Designing a minibinder against a CCR4-Not complex component

The target is the CCR4-Not complex component Not N-terminal domain-containing protein.

Target sequence: MAATRKLQGEIDRCLKKVTEGVETFEDIWQKVHNATNSNQKEKYEADLKKEIKKLQRLRDQIKSWIASGEIKDKSILMENRKLIETQMERFKVVERETKTKAYSKEGLGAAQKLDPAQKERDEIQHWLVSSIDQLNIQVSNM

Starting binder sequence: SSKDEEKRERKIIAIIKEMIKLLKEILKAFKNGDEGELEEVIDEFEKAVKELAEIDPDGKKRPKELLKAIKKLRKFIKR

All structures and binding outcomes here are predicted by computation, not measured.

Design 1. What happens with tyrosine in place of the binder's Phe30 and histidine in place of its Phe76?

Result: Predicted binding is weaker than for the starting design, which remains the running best. Tyr30 loses a backbone hydrogen bond to target Arg121 and contact with target Leu128. His76 gains a hydrogen bond to target Glu120 but leaves Arg121. More polar rings may suit this patch less well.

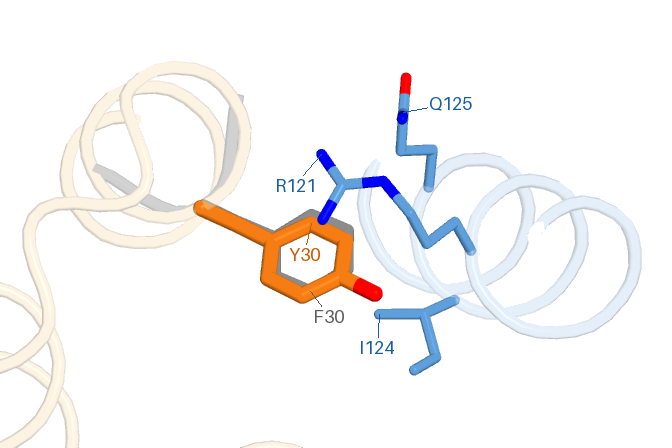
Tyrosine in place of Phe30 near target Arg121, Ile124 and Gln125, with the old side chain gray, the new one orange and target residues blue. In every panel, a dashed line is a polar contact in that particular model; the text counts only contacts that most of the models share.

Design 2. What about glycine in place of Ile12, lysine in place of Ile20 and tyrosine in place of Phe76?

Result: The modelled interaction gets far weaker. The binder cannot be placed reliably, so its new contacts are unknown. Ile12 lay against target Met142, and Ile20 against target Leu135 and Asn136, making lost hydrophobic packing a plausible cause.

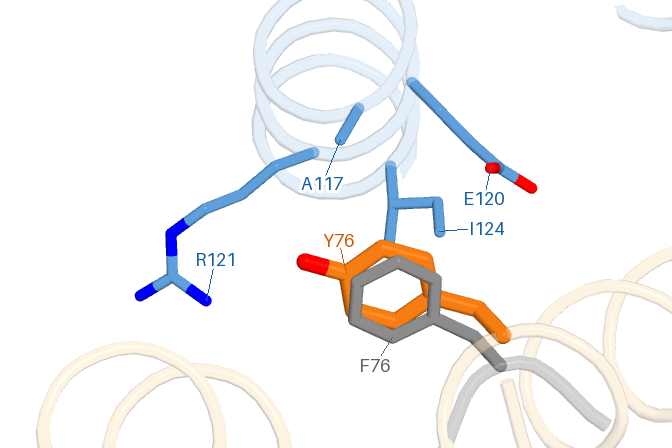
Tyrosine in place of Phe76, with target Ala117, Glu120, Arg121 and Ile124.

Design 3. How does the binder fare with alanine in place of Ile55, asparagine in place of Glu65 and leucine in place of Ala69?

Result: Predicted binding is stronger, and all three mutations enter the running best. Leu69 keeps alanine's contact with target Trp127 and also reaches target Leu128, while binder Lys68 and Lys72 settle against the target's Trp127 and Ile124, respectively. Asn65 only grazes the target and position 55 makes no lasting contact, so leucine's larger nonpolar surface is the likeliest contributor, though it is not tested alone.

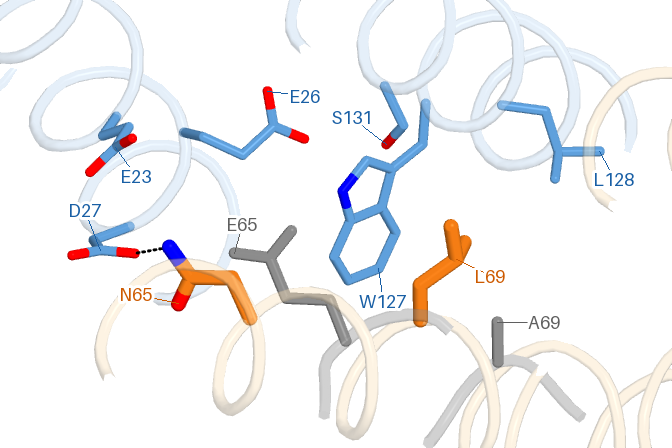
Leucine in place of Ala69 and asparagine in place of Glu65, with target residues including Asp27, Trp127 and Leu128.

Design 4. What follows from aspartate in place of Phe30, tyrosine in place of Arg62 and histidine in place of Leu66?

Result: This design scores far below the running best. Asp30 forms a salt bridge with target Arg121 but gives up the ring's broad packing, and Tyr62 loses a salt bridge to target Glu23 and a hydrogen bond to target Gln138. His66 meets target Leu135, and the binder shifts. The new charge pair apparently cannot repay the losses.

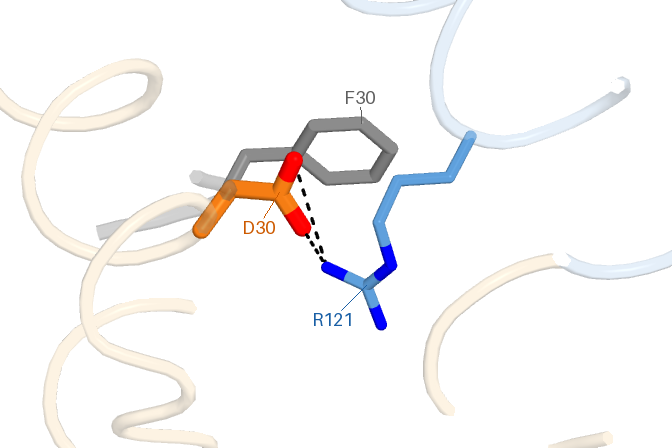
Aspartate in place of Phe30, with target Arg121.

Design 5. What do serine in place of Ile26 and proline in place of Gly36 do?

Result: The pair is predicted to destabilize the complex. Ile26 rests against target Leu128, which the small, polar serine hardly reaches. Pro36 stays off the interface but could strain the binder's second helix.

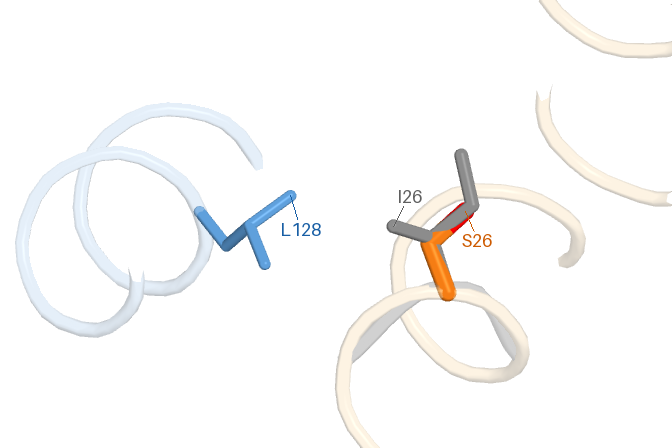
Serine in place of Ile26, with target Leu128.

Design 6. What about arginine in place of Glu9 and methionine in place of Ile16?

Result: The modelled interaction gets stronger, and both mutations are carried forward. Met16 keeps isoleucine's contacts with the target's Leu135, Gln138 and Val139 and adds Met142. Its long, flexible chain may follow this surface better. Position 9 only brushes target Met142 either way, although its reversed charge could also matter.

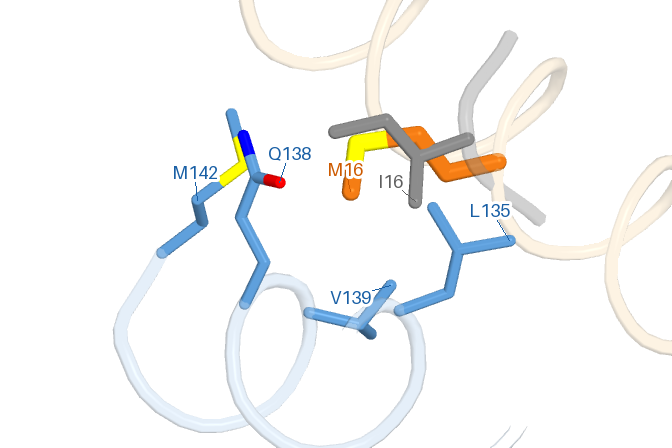
Methionine in place of Ile16, with target Leu135, Gln138, Val139 and Met142.

Design 7. What happens with valine in place of Leu69 and glutamate in place of Phe76?

Result: Predicted binding is much weaker. The shorter Val69 misses target Leu128, as binder Phe30 now does too. Glu76 loses contact with target Arg121 and brings a negative charge close to target Glu120. Repulsion probably compounds the thinner packing.

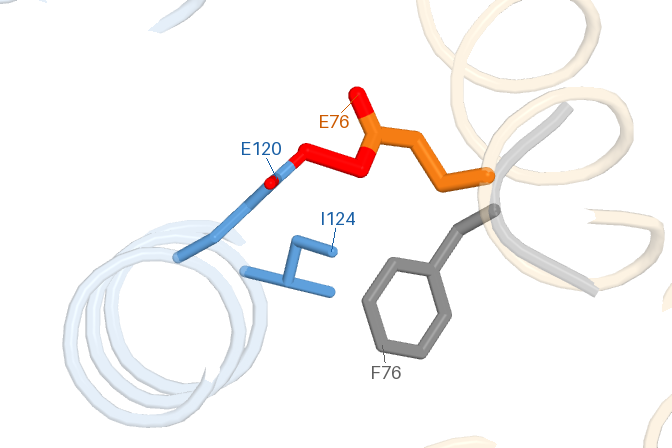
Glutamate in place of Phe76, with target Glu120 and Ile124.

Design 8. What is the effect of phenylalanine in place of Gly59 and alanine in place of Lys72?

Result: Predicted binding is about the same, and neither mutation is kept. Ala72 still touches target Trp127 but loses target Ile124 and the salt bridge to target Glu120, suggesting these are dispensable. Phe59 sits in a loop with no lasting target contact. Binder Met16 also slips off target Leu135 at no evident cost.

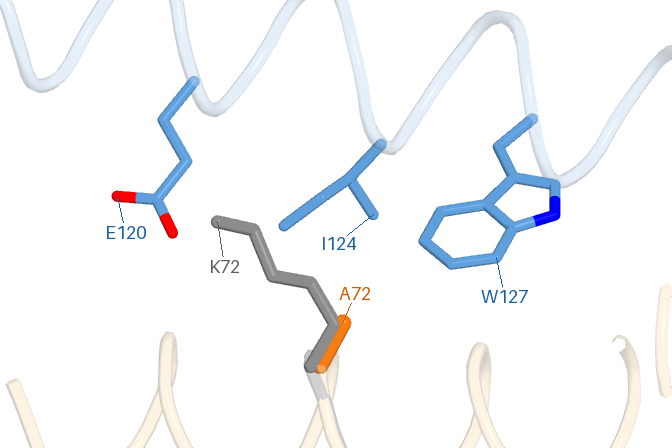
Alanine in place of Lys72, with target Glu120, Ile124 and Trp127.

Design 9. What if tyrosine in place of Lys50 accompanies phenylalanine in place of Gly59?

Result: The design scores below the running best. Neither position engages the target steadily, before or after, so direct contacts offer no explanation. Elsewhere, binder Lys61 loses its salt bridge to target Asp27, and Met16 leaves target Leu135.

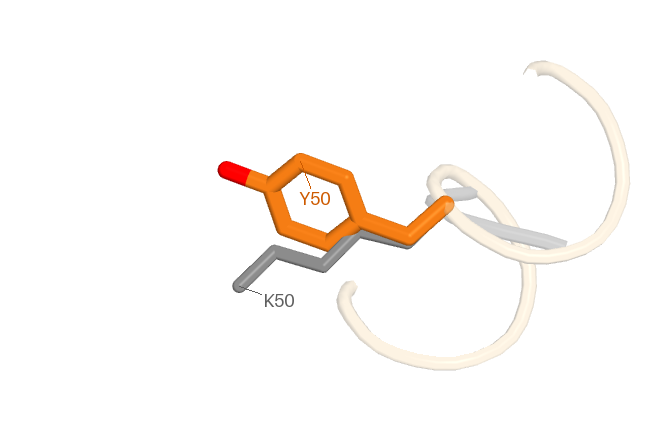
Tyrosine in place of Lys50, with no target residue near enough to show.

Design 10. How do tyrosine in place of Phe30 and lysine in place of Leu73 fare?

Result: They are predicted to destabilize the complex greatly. Tyr30 keeps the backbone hydrogen bond this time but again loses target Leu128. Lys73 leaves target Ile124 for target Trp127, and the binder shifts, breaking polar links from its Lys61 and Arg62. A charge probably fits poorly where leucine covered a nonpolar side chain.

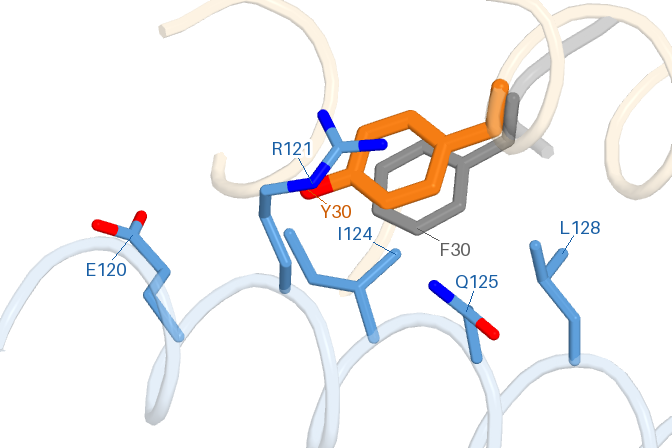
Tyrosine in place of Phe30, with target Glu120, Arg121, Ile124, Gln125 and Leu128.

Design 11. What about arginine in place of Ile26 and lysine in place of Leu27?

Result: Predicted binding is far weaker. No dependable bound arrangement emerges. The original residues cover the target's Leu128 and Val129, which offer a charged group no partner, so the cost of burying charge is a likely reason.

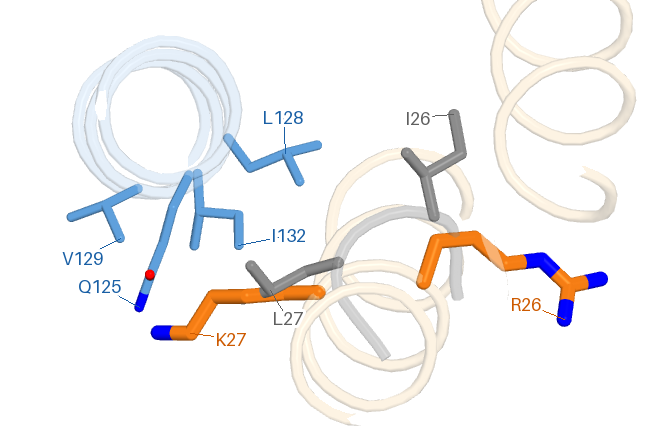
Arginine in place of Ile26 and lysine in place of Leu27, with target Gln125, Leu128, Val129 and Ile132.

Design 12. What follows from serine in place of Lys61 and methionine in place of Leu66?

Result: The modelled interaction gets weaker. Met66 lies against the target's Ser131 and Leu135, where leucine only skimmed Ser131, but Ser61 cannot form the salt bridge to target Asp27. That loss may outweigh the added packing.

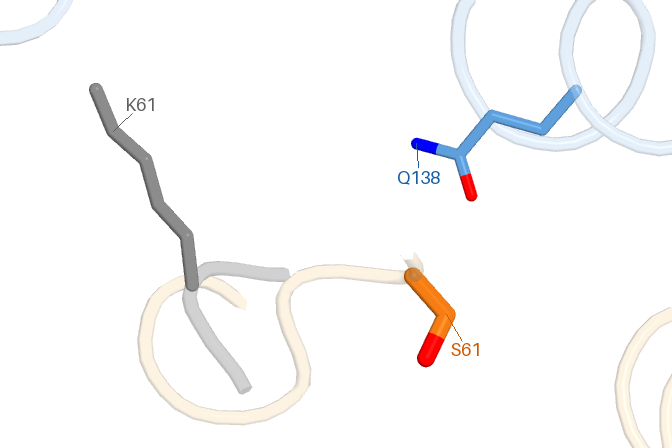
Serine in place of Lys61, with target Gln138.

Design 13. What do asparagine in place of Met19 and phenylalanine in place of Lys24 do?

Result: Together they score below the running best. Phe24 meets target Ile132 just as lysine did, while Asn19 retains little of methionine's contact with target Leu135. A short polar amide is probably a poor cover for that leucine.

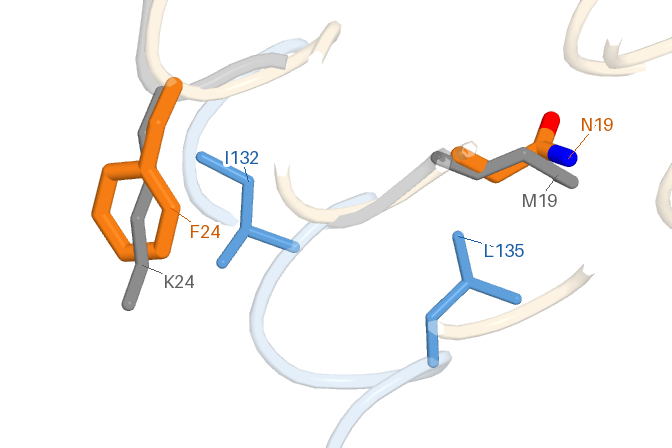
Asparagine in place of Met19 and phenylalanine in place of Lys24, with target Ile132 and Leu135.

Design 14. What happens with isoleucine in place of Met16, glutamine in place of Arg62 and glycine in place of Leu69?

Result: Predicted binding is weaker. Ile16 no longer reaches target Met142, and Gly69 loses target Leu128 and most of its contact with target Trp127. Gln62 preserves the hydrogen bond to target Gln138 but leaves target Leu135. Every mutation removes packing, so the cost may be shared.

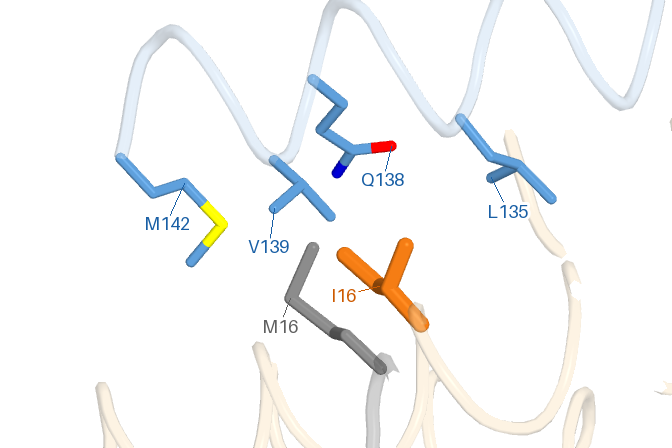
Isoleucine in place of Met16, with target Leu135, Gln138, Val139 and Met142.

Design 15. What about tyrosine in place of Arg9 and phenylalanine in place of Met16?

Result: This pair is predicted to destabilize the complex. Tyr9 makes fuller contact with target Met142, and Phe16 keeps all of methionine's partners, though binder Lys17 loses target Val139. The contacts explain little here, but a rigid ring may fit less comfortably than methionine.

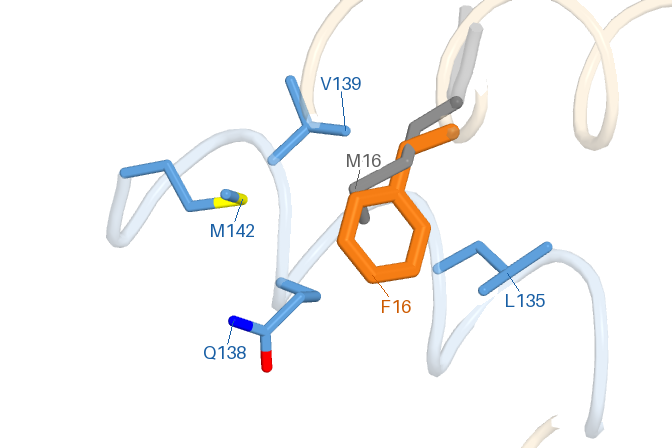
Phenylalanine in place of Met16, with target Leu135, Gln138, Val139 and Met142.

Design 16. How do tryptophan in place of Phe30 and tyrosine in place of Phe76 fare?

Result: The modelled interaction gets weaker. Trp30 reaches the same target residues as phenylalanine, while Tyr76 loses target Arg121. Extra bulk and polar groups seem to bring no benefit at these sites.

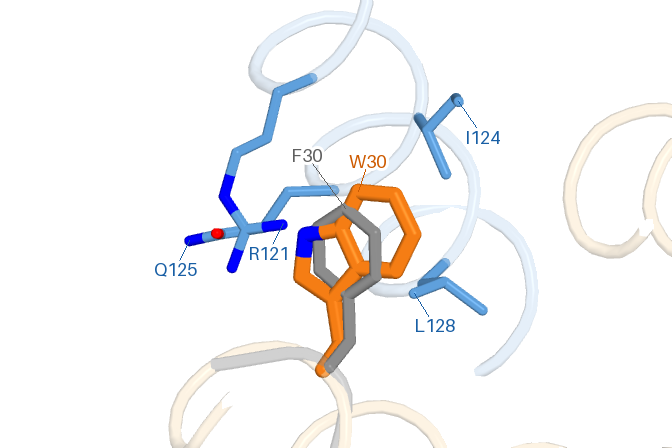
Tryptophan in place of Phe30, with target Arg121, Ile124, Gln125 and Leu128.

Design 17. What is the effect of alanine in place of Lys61 and arginine in place of Lys75?

Result: The design scores below the running best. Position 75 has no lasting target contact either way. Ala61 gives up the salt bridge to target Asp27, and binder Arg62 loses its hydrogen bond to target Gln138, again suggesting that Lys61 is useful.

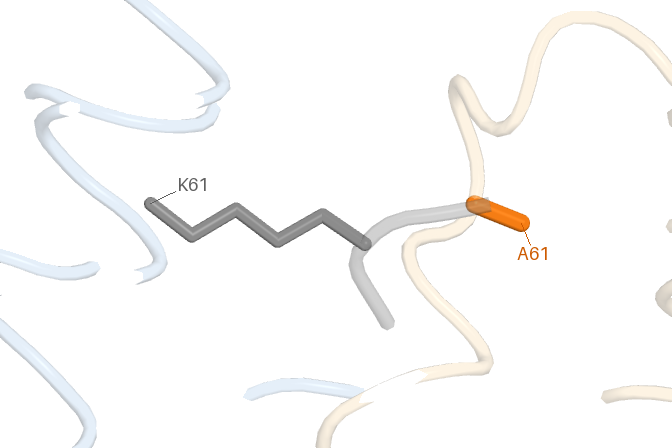
Alanine in place of Lys61, with no target residue near enough to show.

Design 18. What follows from phenylalanine in place of Ile12, serine in place of Lys31 and phenylalanine in place of Leu66?

Result: Predicted binding is weaker. Phe12 still meets target Met142 and Phe66 reaches target Leu135, but Ser31 nearly loses target Gln125. That loss or crowding by the rings could be responsible, and the contacts do not settle which.

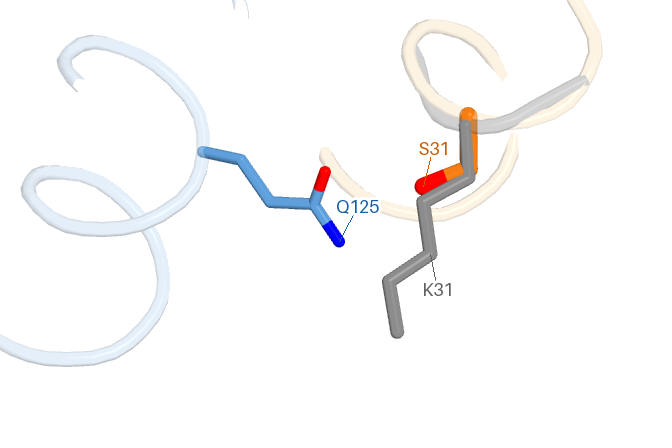
Serine in place of Lys31, with target Gln125.

Design 19. What do asparagine in place of Met16 and phenylalanine in place of Leu23 do?

Result: The modelled interaction gets weaker. Phe23 keeps the target's Ser131 and Ile132 and adds Leu128 and Leu135, but Asn16 only grazes the surface methionine covered. The broader ring either fails to compensate or is itself too bulky.

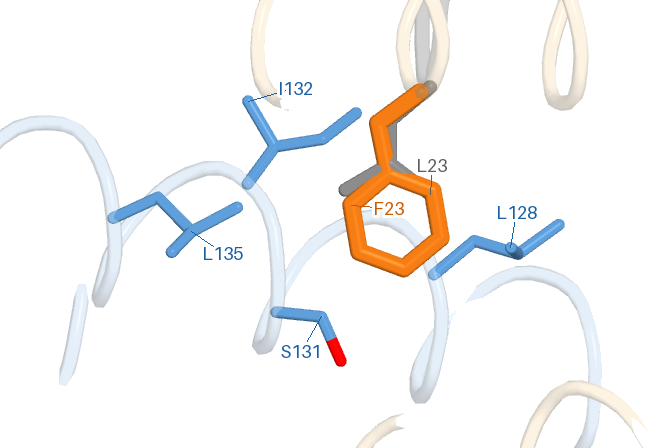
Phenylalanine in place of Leu23, with target Leu128, Ser131, Ile132 and Leu135.

The best overall is design 6, which differs from the start by Arg9, Met16, Ala55, Asn65 and Leu69. Its predicted binding is far stronger than the starting design's, and its interface is modelled with confidence.

Final binder sequence: SSKDEEKRRRKIIAIMKEMIKLLKEILKAFKNGDEGELEEVIDEFEKAVKELAEADPDGKKRPKNLLKLIKKLRKFIKR

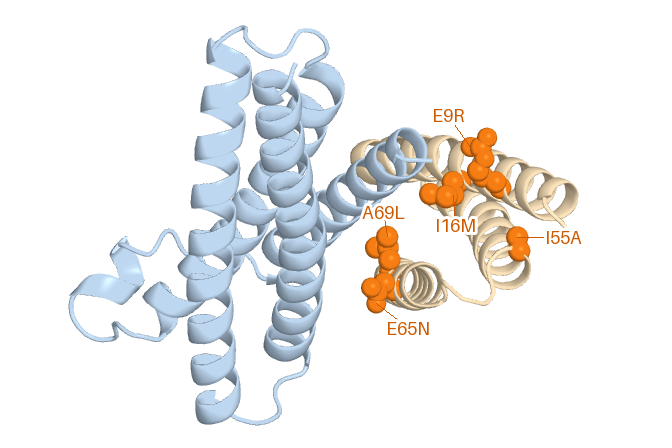
The whole final complex, with the target pale blue, the binder pale orange and side chains that differ from the start as orange spheres.

The predictions favor a binder that covers the target's hydrophobic stripe, from Ile124, Trp127 and Leu128 through Ile132 and Leu135 to Val139 and Met142. Because mutations come in groups, preferences at single positions are inferences. On the binder's first helix, they point to flexible methionine at 16, nonpolar chains at 12, 19, 20, 23, 26 and 27, and phenylalanine at 30. On its third helix, they point to leucine at 69 and 73 and phenylalanine at 76.

At the edge, the predictions favor keeping binder Lys61 opposite target Asp27 and binder Arg62 beside target Gln138, while the salt bridge from binder Lys72 appears optional. They disfavor charged or small polar residues over the stripe, a negative charge beside target Glu120, and larger rings that merely add bulk or contacts.